# Antibody Fv design against an HPt domain-containing protein

The target, an HPt domain-containing protein from Gammaproteobacteria: MYDIPVDLDLGMLQGLKDLLGEKFVELVKTYNSDSMRRIELMRDALQVSDFDTIKHEAHGLKGSSRNVGANSLAALCGDMEIKGKEQDTANMEQLFSAIEQQFAAISAQLRKLIA

The starting Fv, numbered sequentially along each chain: VH: QVQLQQSGPGLVKPSGTLSLTCAVSGASTSVPYLLSWVRQSPGRGLEWIGGINSKGSTKYSPSLKSRVTMSVDQPKNQFSLHLTSVTAADTAVYYCARRERYTSYWGQGTLVTVSS VL: DIQLTQSPSSLSVSVGDRVTITCRASQAIFQSLAWYQQKPGKAPKLLLYAARNLQSGVPSRFSGSGSGTDFTLTISSLQPEDFATYYCQHNFAGSFFGGGTKVEIK

Backbone model:
């Protein structure tokens, strides 16, 4: 059961927007495309139980999510990283689904900020 | 640019071994990939046999696991399927497939008939 | 063990019709579902991945929706080249295909 509320640090994002100006749009677009790529790599890795790739991609998404203030998504990715490291399949599909749902919600909020 | 060319015998005797090879051309060696064998029997749908990824992680369909092996010969860019102890139920068109990023590439298919 | 049930098993339709094909999973899955098109004598072609994302080169008249157990593929206005058999696939912890839906000319 990974029903975690979306937690996006809008104060951090406003600070990034003020610092980066027009480059903030590029940051959001790069985060969204890179995150989508990592999620699909995890999906393919889960198909053949490639736990090392799951660990690696979850680690990367955790870091990039922290950098954009997506703390709830980063927490889920940390849990997935541990499962990959330990080869722990318990509730792994539920956790992956929660990562997908969190990213969809966070991505939508980020798109509003650059609209 | 990525092309998958299948080869192997189209006729196999019962209790024998089905062996197919998929030659991959035009693919980058640095891109993560997932190679799969999929079969389709006459009048039936698609059935996933198994897959192996670029790191060597392998999974087989539970129904075929005891009879199937897959291997990759990376120097030759060849992906092989071996299915032992075949019966008439293994008569099917066999496809190899390669997934990279968001793209899927498929071989042309090989009809394999299991018959005396 | 995930089983995918497609419905209907076949459709007779005309060019221009809106076509809806369903895929029901035996257990809840979120978005780990793909859709394929296959024409006679040809290999399957990936249409959509992760339930709703169009593969490059796939026309926008194709769309996917759903999560959990109930998924749909929609063709908004059927074209002559869309007569084919369509399959759903769950690609998590192995891979499983639905039984297919044949879309044929009325």
């Amino acid at each position: 059961m990974y029903d975690i509320p979306v937690d996006l640090d809008l104060g951090m994002l406003q600070g990034l927007k003020d610092l980066l100006g027009e480059k903030f749009v590029e940051l959001v677009k790069t985060y969204n495309s890179d995150s989508m790529r990592r999620i699909e790599l995890m999906r393919d890795a889960l198909q053949v139980s490639d736990f090392d790739t799951i660990k690696h991609e979850a680690h990367g998404l955790k870091g990039s999510s922290r950098n954009v203030g997506a703390n709830s998504l980063a927490a889920l990715c940390g849990d997935m990283e541990i499962k990959g490291k330990e080869q722990d399949t318990a509730n792994m599909e539920q956790l992956f689904s929660a990562i997908e749902q969190q990213f969809a919600a966070i991505s939508a909020q980020l798109r509003k900020l650059i609209a | 640019q990525v092309q998958l060319q299948q080869s192997g015998p189209g006729l196999v005797k019962p209790s024998g071994t089905l062996s197919l090879t998929c030659a991959v051309s035009g693919a980058s060696t640095s891109v993560p990939y997932l190679l799969s064998w999929v079969r389709q029997s006459p009048g039936r749908g698609l059935e996933w046999i198994g897959g192996i990824n670029s790191k060597g992680s392998t999974k087989y369909s539970p129904s075929l696991k005891s009879r199937v092996t897959m291997s990759v010969d990376q120097p030759k860019n060849q992906f092989s399927l071996h299915l032992t102890s075949v019966t008439a139920a293994d008569t099917a068109v066999y496809y190899c497939a390669r997934r990279e990023r968001y793209t899927s590439y498929w071989g042309q298919g090989t009809l394999v008939t299991v018959s005396s | 063990d995930i089983q995918l049930t497609q419905s209907p098993s076949s459709l007779s339709v005309s060019v221009g019709d809106r076509v809806t094909i369903t895929c029901r999973a035996s257990q809840a899955i979120f978005q780990s579902l793909a859709w394929y098109q296959q024409k006679p004598g040809k290999a399957p072609k990936l249409l959509l991945y992760a339930a709703r994302n169009l593969q490059s080169g796939v026309p926008s008249r194709f769309s996917g929706s759903g999560s959990g157990t109930d998924f749909t593929l929609t063709i908004s206005s059927l074209q002559p080249e869309d007569f084919a058999t369509y399959y759903c696939q769950h690609n998590f912890a192995g891979s499983f295909f639905g039984g297919g839906t044949k879309v044929e000319i009325k």

All structures and binding outcomes here come from computation, not experiment.

## Step 1: heavy R101G and light G94E

Heavy R101 in CDR-H3 grazes target D44, and light G94 in CDR-L3 makes a backbone hydrogen bond with target Q47. Predicted binding improves after these substitutions, and the variant becomes the parent, the design on which further steps build.

Both new residues touch the target only lightly, and the backbone bond is gone. Heavy L34 and R99 now rest against target D44. Removing the arginine may let them settle there, but neither substitution is tested alone.

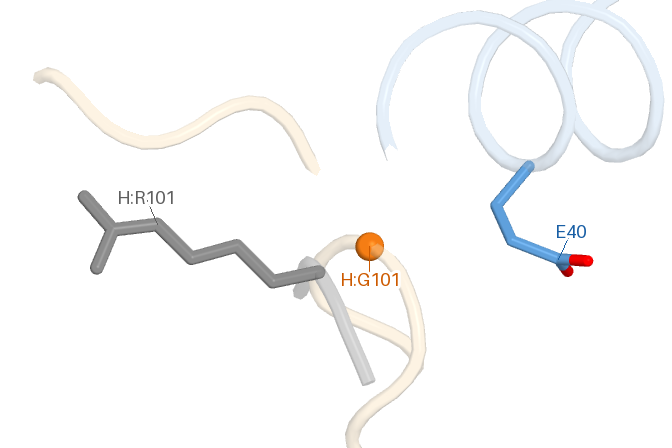
Heavy R101G near target E40, with the old side chain gray, the new one orange and target residues blue. Throughout, dashed lines are the polar contacts of just the one model drawn; the discussion ignores those that don't recur across predictions.

## Step 2: light A93L

Light A93 in CDR-L3 brushes target L46 and Q47. With leucine here, modelled binding deteriorates versus the parent, which is kept.

The leucine lies against target L46 and T89, but heavy R99 loses its salt bridge to target E40 and its packing against D44. In this parent, the local hydrophobic gain seems to come at a cost to CDR-H3.

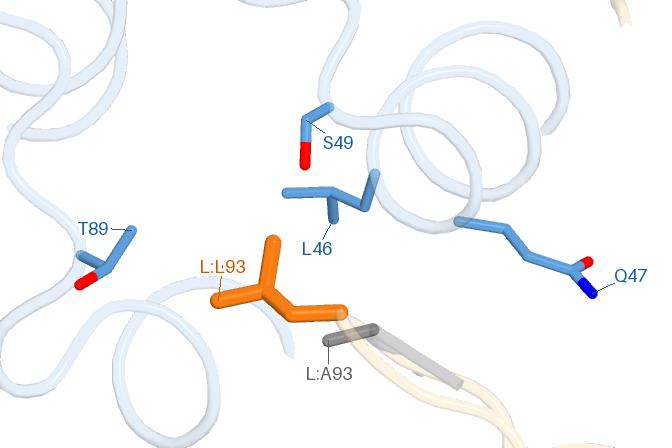
Light A93L with target L46, Q47, S49 and T89.

## Step 3: heavy L34E, N53S and T58D

Heavy L34 in CDR-H1 rests against target D44, Q47 and V48. In CDR-H2, heavy N53 contacts target V48 and hydrogen-bonds to D50, while heavy T58 skims V48. For this variant, predicted binding is far lower, and it is dropped.

No reliable placement on the target emerges. Adding carboxylates near an acidic surface is a plausible cause, as is losing the leucine's hydrophobic contact.

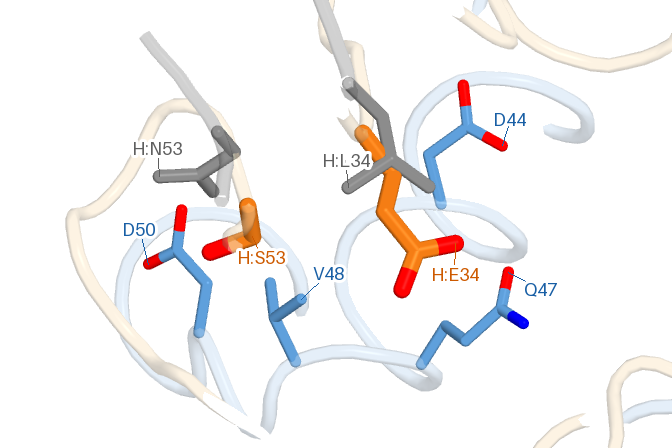
Heavy L34E and N53S, laid onto the parent's pose, with target D44, Q47, V48 and D50.

## Step 4: heavy S57T, light Q31K and light N91D

Heavy S57 sits against target V48. Light Q31 contacts target Q101 and has a backbone hydrogen bond to S97, and light N91 lightly touches target R43 and Q47. Computed binding deteriorates after these substitutions, so the parent stays.

Heavy T57 also reaches target D50, and light D91 forms a salt bridge with target R43. However, light K31 keeps only faint contacts, and heavy R99 loses its bridge to target E40. The losses may outweigh the new ion pair.

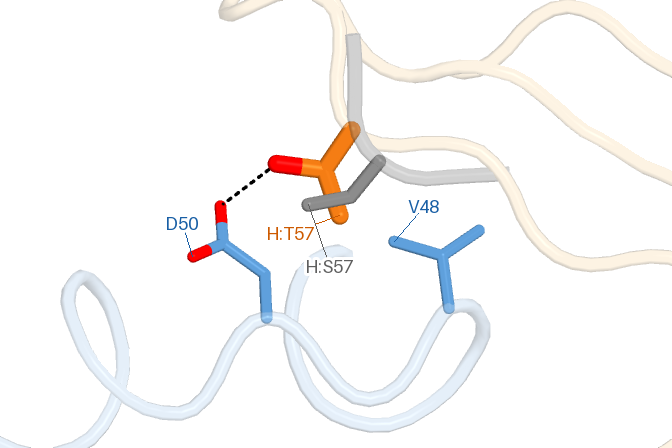
Heavy S57T with target V48 and D50.

## Step 5: light F30L and S32G

In CDR-L1, light F30 lies along target E93, Q94 and S97, and light S32 hydrogen-bonds to E93. With this pair, predicted binding falls below the parent's, and neither substitution is kept.

The leucine covers the same residues as the phenylalanine. The glycine makes no lasting contact, and light H90 also loses its hydrogen bond to target E93. Weaker polar anchoring at that glutamate may explain the drop.

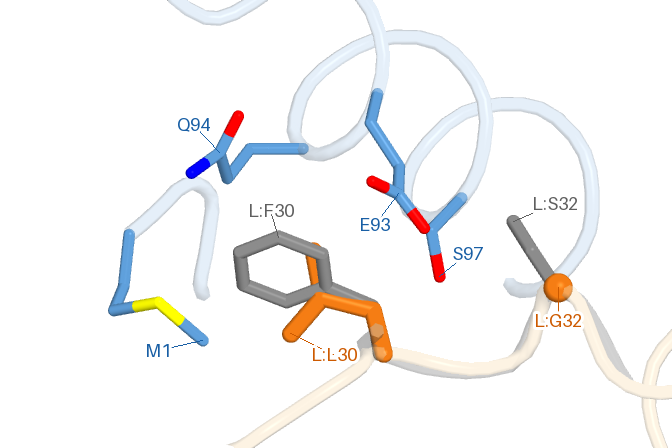
Light F30L and S32G with target M1, E93, Q94 and S97.

## Step 6: heavy N53T, heavy K55D and light Y49W

Heavy N53 contacts target V48 and bonds to D50, and heavy K55 hydrogen-bonds to target T53. Light Y49, a framework residue, grazes target M36, E40 and R43. For this combination, modelled binding is much lower, and the parent stands.

The model cannot place the variant with confidence. Reversing the charge at heavy 55, close to target D50 and D52, could cause repulsion, though the other substitutions may contribute.

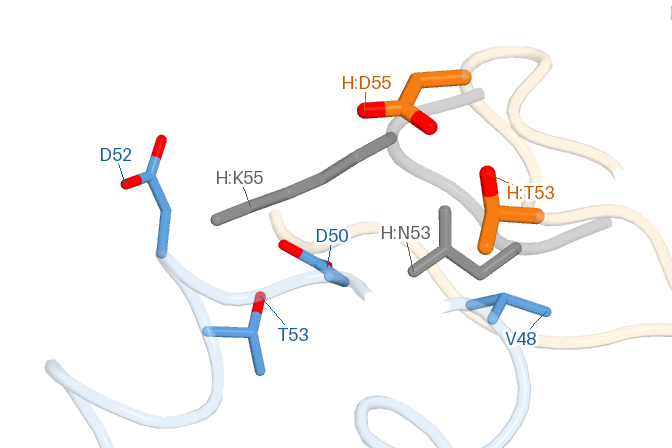
Heavy N53T and K55D, laid onto the parent's pose, with target V48, D50, D52 and T53.

## Step 7: light S32N

Light S32 hydrogen-bonds to target E93. Predicted binding deteriorates after the change to asparagine, which is discarded.

The asparagine keeps the bond and adds packing against target E93, so local contacts do not explain the result. Farther off, heavy R99 loses its hold on target E40 and some contact with D44, suggesting that the larger side chain nudges the Fv.

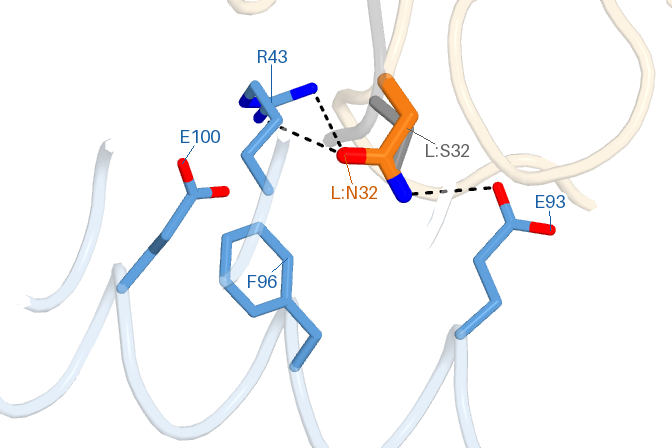
Light S32N with target R43, E93, F96 and E100.

## Step 8: heavy S57R, light A28T and light I29T

Heavy S57 rests on target V48, while light A28 and I29 only brush target E93. With these substitutions, computed binding is weaker than the parent's, and the parent is retained.

The arginine hydrogen-bonds to the backbone of target V48 and S49. Light T28 loses contact, light T29 stays marginal, and heavy R99 again lets go of target E40. Position 29 usually supports CDR-L1 from within, so a polar residue there may loosen the loop.

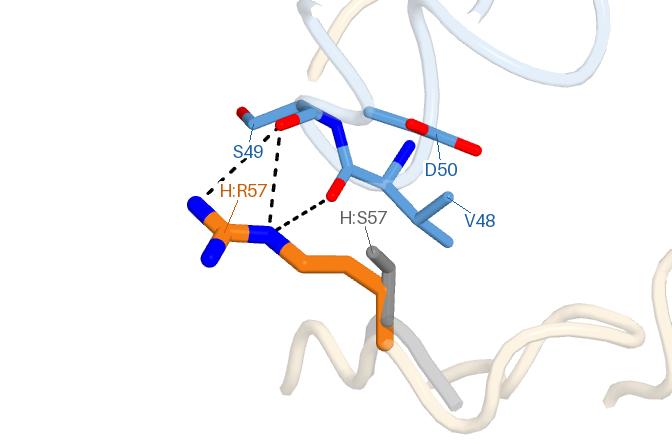
Heavy S57R with target V48, S49 and D50.

## Step 9: heavy K59F, light F30V and light A93L

Heavy K59 contacts target V48 and hydrogen-bonds to S49. Light F30 covers target E93, Q94 and S97, and light A93 skims target L46 and Q47. For this set, predicted binding is far lower, and nothing carries forward.

The pose shifts. Heavy F59 meets target S49 and F51 without the hydrogen bond, light V30 stays on the same patch, and light L93 reaches target L46, S49, T89 and M92. Meanwhile, heavy P32 leaves target L41, and heavy L34 leaves D44 and Q47. Displacing CDR-H1 probably costs more than the new contacts return.

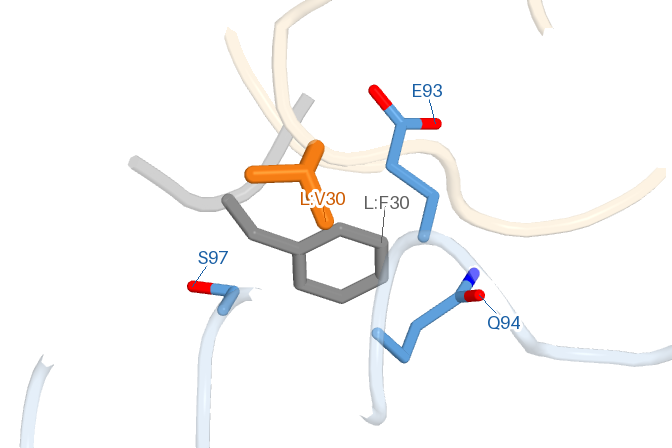
Light F30V with target E93, Q94 and S97.

## Step 10: heavy L34V

Heavy L34 fits against target D44, Q47 and V48. Modelled binding deteriorates sharply after this single substitution, and the leucine stays.

No dependable pose is found. Valine is hydrophobic too, but it is shorter and branches nearer the backbone. Along with step 3, this suggests that the site needs leucine's reach and shape.

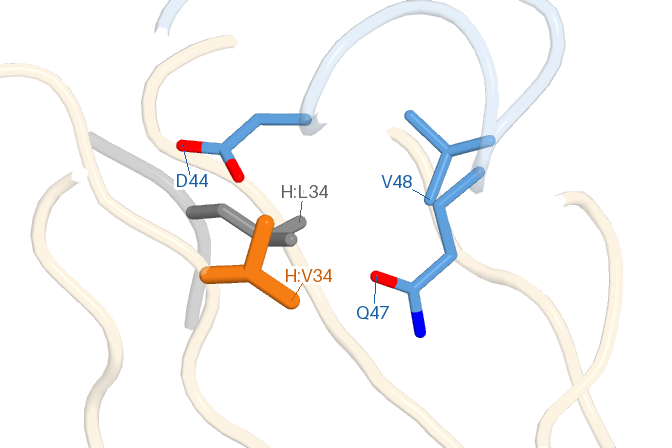
Heavy L34V with target D44, Q47 and V48.

## Step 11: heavy K55H, heavy T58V and light A28F

Heavy K55 hydrogen-bonds to target T53. Heavy T58 and light A28 make glancing contact with target V48 and E93, respectively. With these changes, predicted binding drops far below that of the parent, which remains in place.

The variant's position on the target is uncertain. As in step 6, a positive charge is removed near target D50 and D52, but neither step isolates that effect.

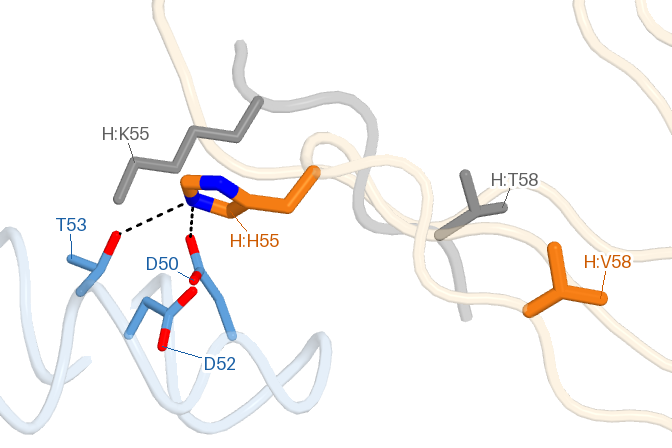
Heavy K55H and T58V with target D50, D52 and T53.

## Step 12: light F30L, R52N and F92M

Light F30 lies on target E93, Q94 and S97, and light R52 has no persistent contact. Light F92 nestles among target L46, M92, E93 and F96. For this variant, computed binding is much lower, and it is set aside.

The model finds no convincing complex. Light F30L leaves the pose intact in step 5, so suspicion falls more on losing the ring of light F92 from its largely hydrophobic patch. A role for light R52N cannot be excluded.

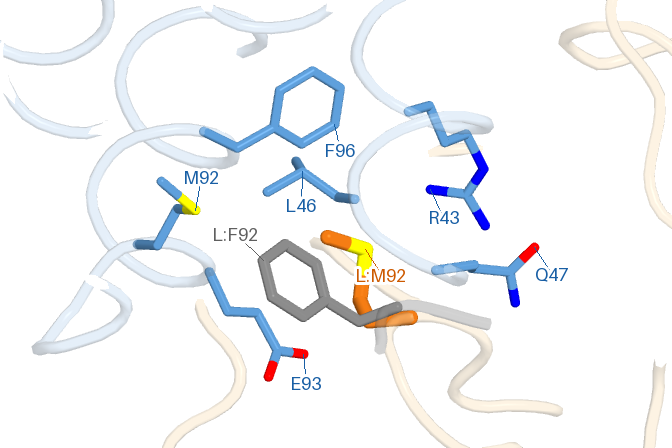
Light F92M with target R43, L46, Q47, M92, E93 and F96.

## Step 13: heavy Y102P

Heavy Y102 in CDR-H3 leans against target E40. Predicted binding improves after this substitution, and the variant becomes the parent.

The proline contacts target R37 as well as E40. Light S32 gains a hydrogen bond to target R43, and light Y49 meets target M36, although heavy P32 and L34 lose some packing. A compact, rigid residue may let this side of the Fv sit closer.

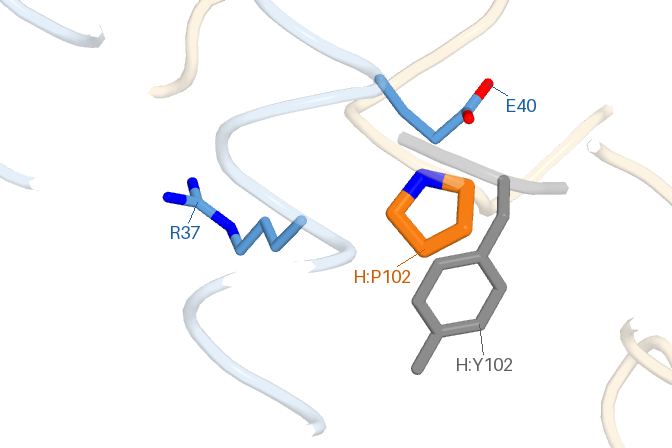
Heavy Y102P with target R37 and E40.

## Step 14: heavy G101Y and light S32Y

Heavy G101 lightly touches target R37, E40, L41 and D44, and light S32 now hydrogen-bonds to target R43 and E100. With tyrosine at both positions, modelled binding deteriorates, and the parent is unchanged.

Heavy Y101 takes over target R37 and E40 from heavy P102. Light Y32 spreads across target E93, F96, S97 and E100, bonding to E100 and the S97 backbone but not to R43. The bulky rings may displace useful contacts as they make their own.

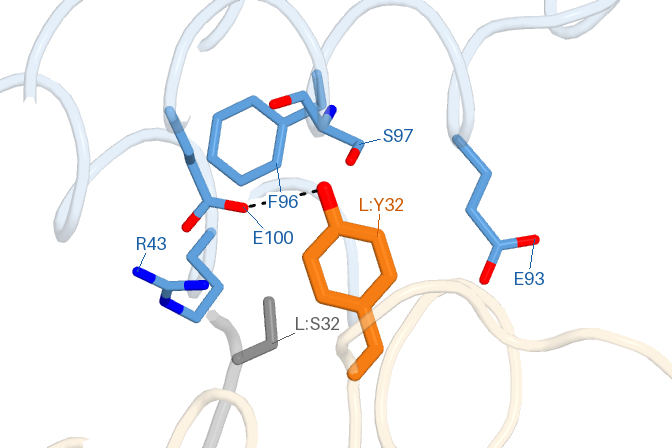
Light S32Y with target R43, E93, F96, S97 and E100.

## Step 15: heavy G51Y, heavy R99H and light F92K

Heavy G51 grazes target V48. Heavy R99 forms salt bridges with target E40 and D44, close to the like-charged R43. Light F92 sits against target L46, E93 and F96. For these substitutions, predicted binding is far lower, and the parent is kept.

The Fv adopts a different pose, with heavy Y51 and H99 on target V48 and light K92 by target D52. Removing a charged anchor and a hydrophobic one together likely leaves too little to hold the earlier orientation.

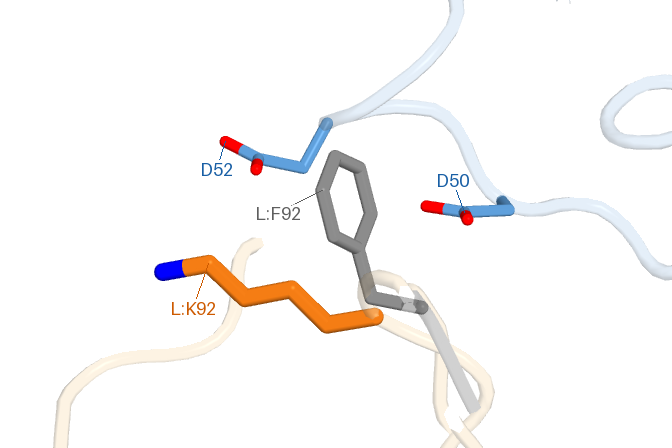
Light F92K near target D50 and D52, with the old binder laid onto the new pose.

## Step 16: heavy P102Y, light Q31K and light A93L

Heavy P102 contacts target R37 and E40. Light Q31 brushes target E100, Q101 and A104, and light A93 brushes target Q47. Computed binding improves after these substitutions, and all are carried into the new parent.

The pose shifts. The restored heavy Y102 now lies against target R43 and hydrogen-bonds to R43 and E100. Light K31 makes a backbone hydrogen bond to target E93, light L93 meets target L46 and T89, and heavy P32 settles onto target R37, E40 and L41. Both light substitutions appear in earlier variants that fared worse, and heavy P102Y undoes step 13, so the gain seems to depend on the combination and its pose.

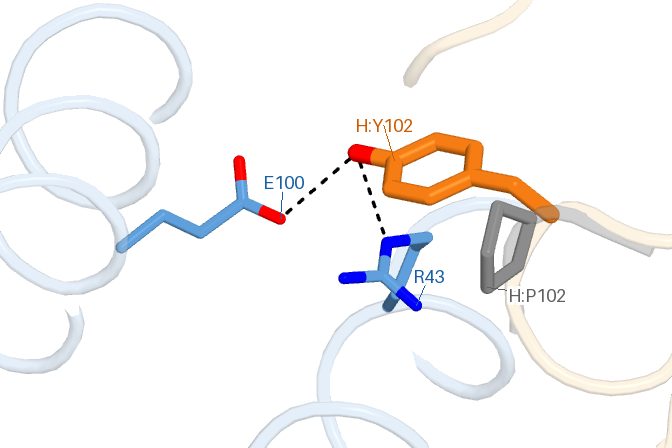
Heavy P102Y with target R43 and E100, with the old binder laid onto the new pose.

## Step 17: heavy Y33S

Heavy Y33 in CDR-H1 makes a backbone hydrogen bond to target D44. With serine here, predicted binding deteriorates greatly versus the parent, which stands.

The serine only skims target D44. Heavy P32 loses target R37 and E40, and new contacts from heavy K55 and S57 do not appear to compensate. Serine offers the same backbone groups, so the tyrosine ring probably helps hold the loop in position.

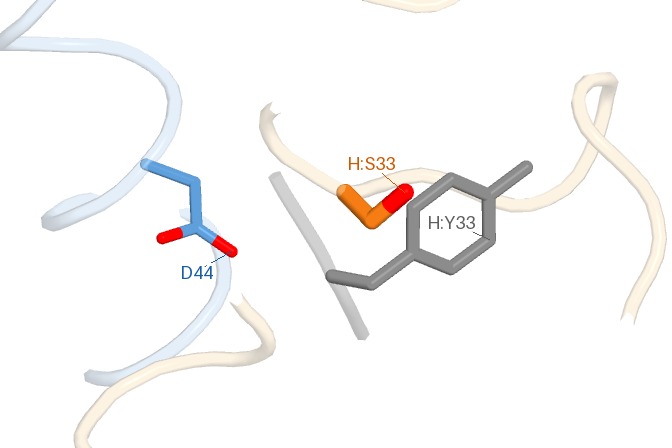
Heavy Y33S with target D44.

## The resulting design

The best design comes from step 16. It differs from the start by heavy R101G and light Q31K, A93L and G94E. Its predicted binding is far better than the start's, and its interface is modelled with confidence.

Its sequence: VH: QVQLQQSGPGLVKPSGTLSLTCAVSGASTSVPYLLSWVRQSPGRGLEWIGGINSKGSTKYSPSLKSRVTMSVDQPKNQFSLHLTSVTAADTAVYYCARREGYTSYWGQGTLVTVSS VL: DIQLTQSPSSLSVSVGDRVTITCRASQAIFKSLAWYQQKPGKAPKLLLYAARNLQSGVPSRFSGSGSGTDFTLTISSLQPEDFATYYCQHNFLESFFGGGTKVEIK

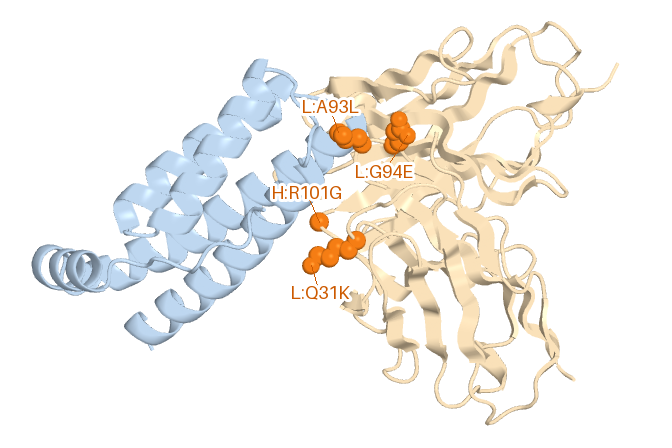
The final complex, with the target pale blue, the binder pale orange and side chains that differ from the start as orange spheres.

## What this target wants

The predictions favor a binder that spans the target's R37 to D50 stretch and its T89 to E100 stretch. On the first, the clearest preferences are leucine at heavy 34, against target D44 and Q47, and tyrosine at heavy 33, since a single substitution at either is costly. Heavy P32 covers target R37, E40 and L41. Positive or polar side chains suit the nearby polar groups, with heavy R99 at target D44, heavy N53 and S57 at target D50, and heavy K59 at target S49.

On the second stretch, the predictions favor an aromatic ring at light 92, against target L46, M92 and F96, and a small hydrogen-bonding serine at light 32, by target E93. Light F30 lies alongside. Light L93 and heavy Y102 fit the final pose, but their value depends on the other residues present.

Combined substitutions give less certain lessons. They argue against acidic residues in CDR-H1 and CDR-H2, against removing heavy K55, heavy R99 or light F92, and against bulk at heavy 101 and light 32. Above all, the predictions discourage gaining a local contact at the price of unseating CDR-H1 or CDR-H3.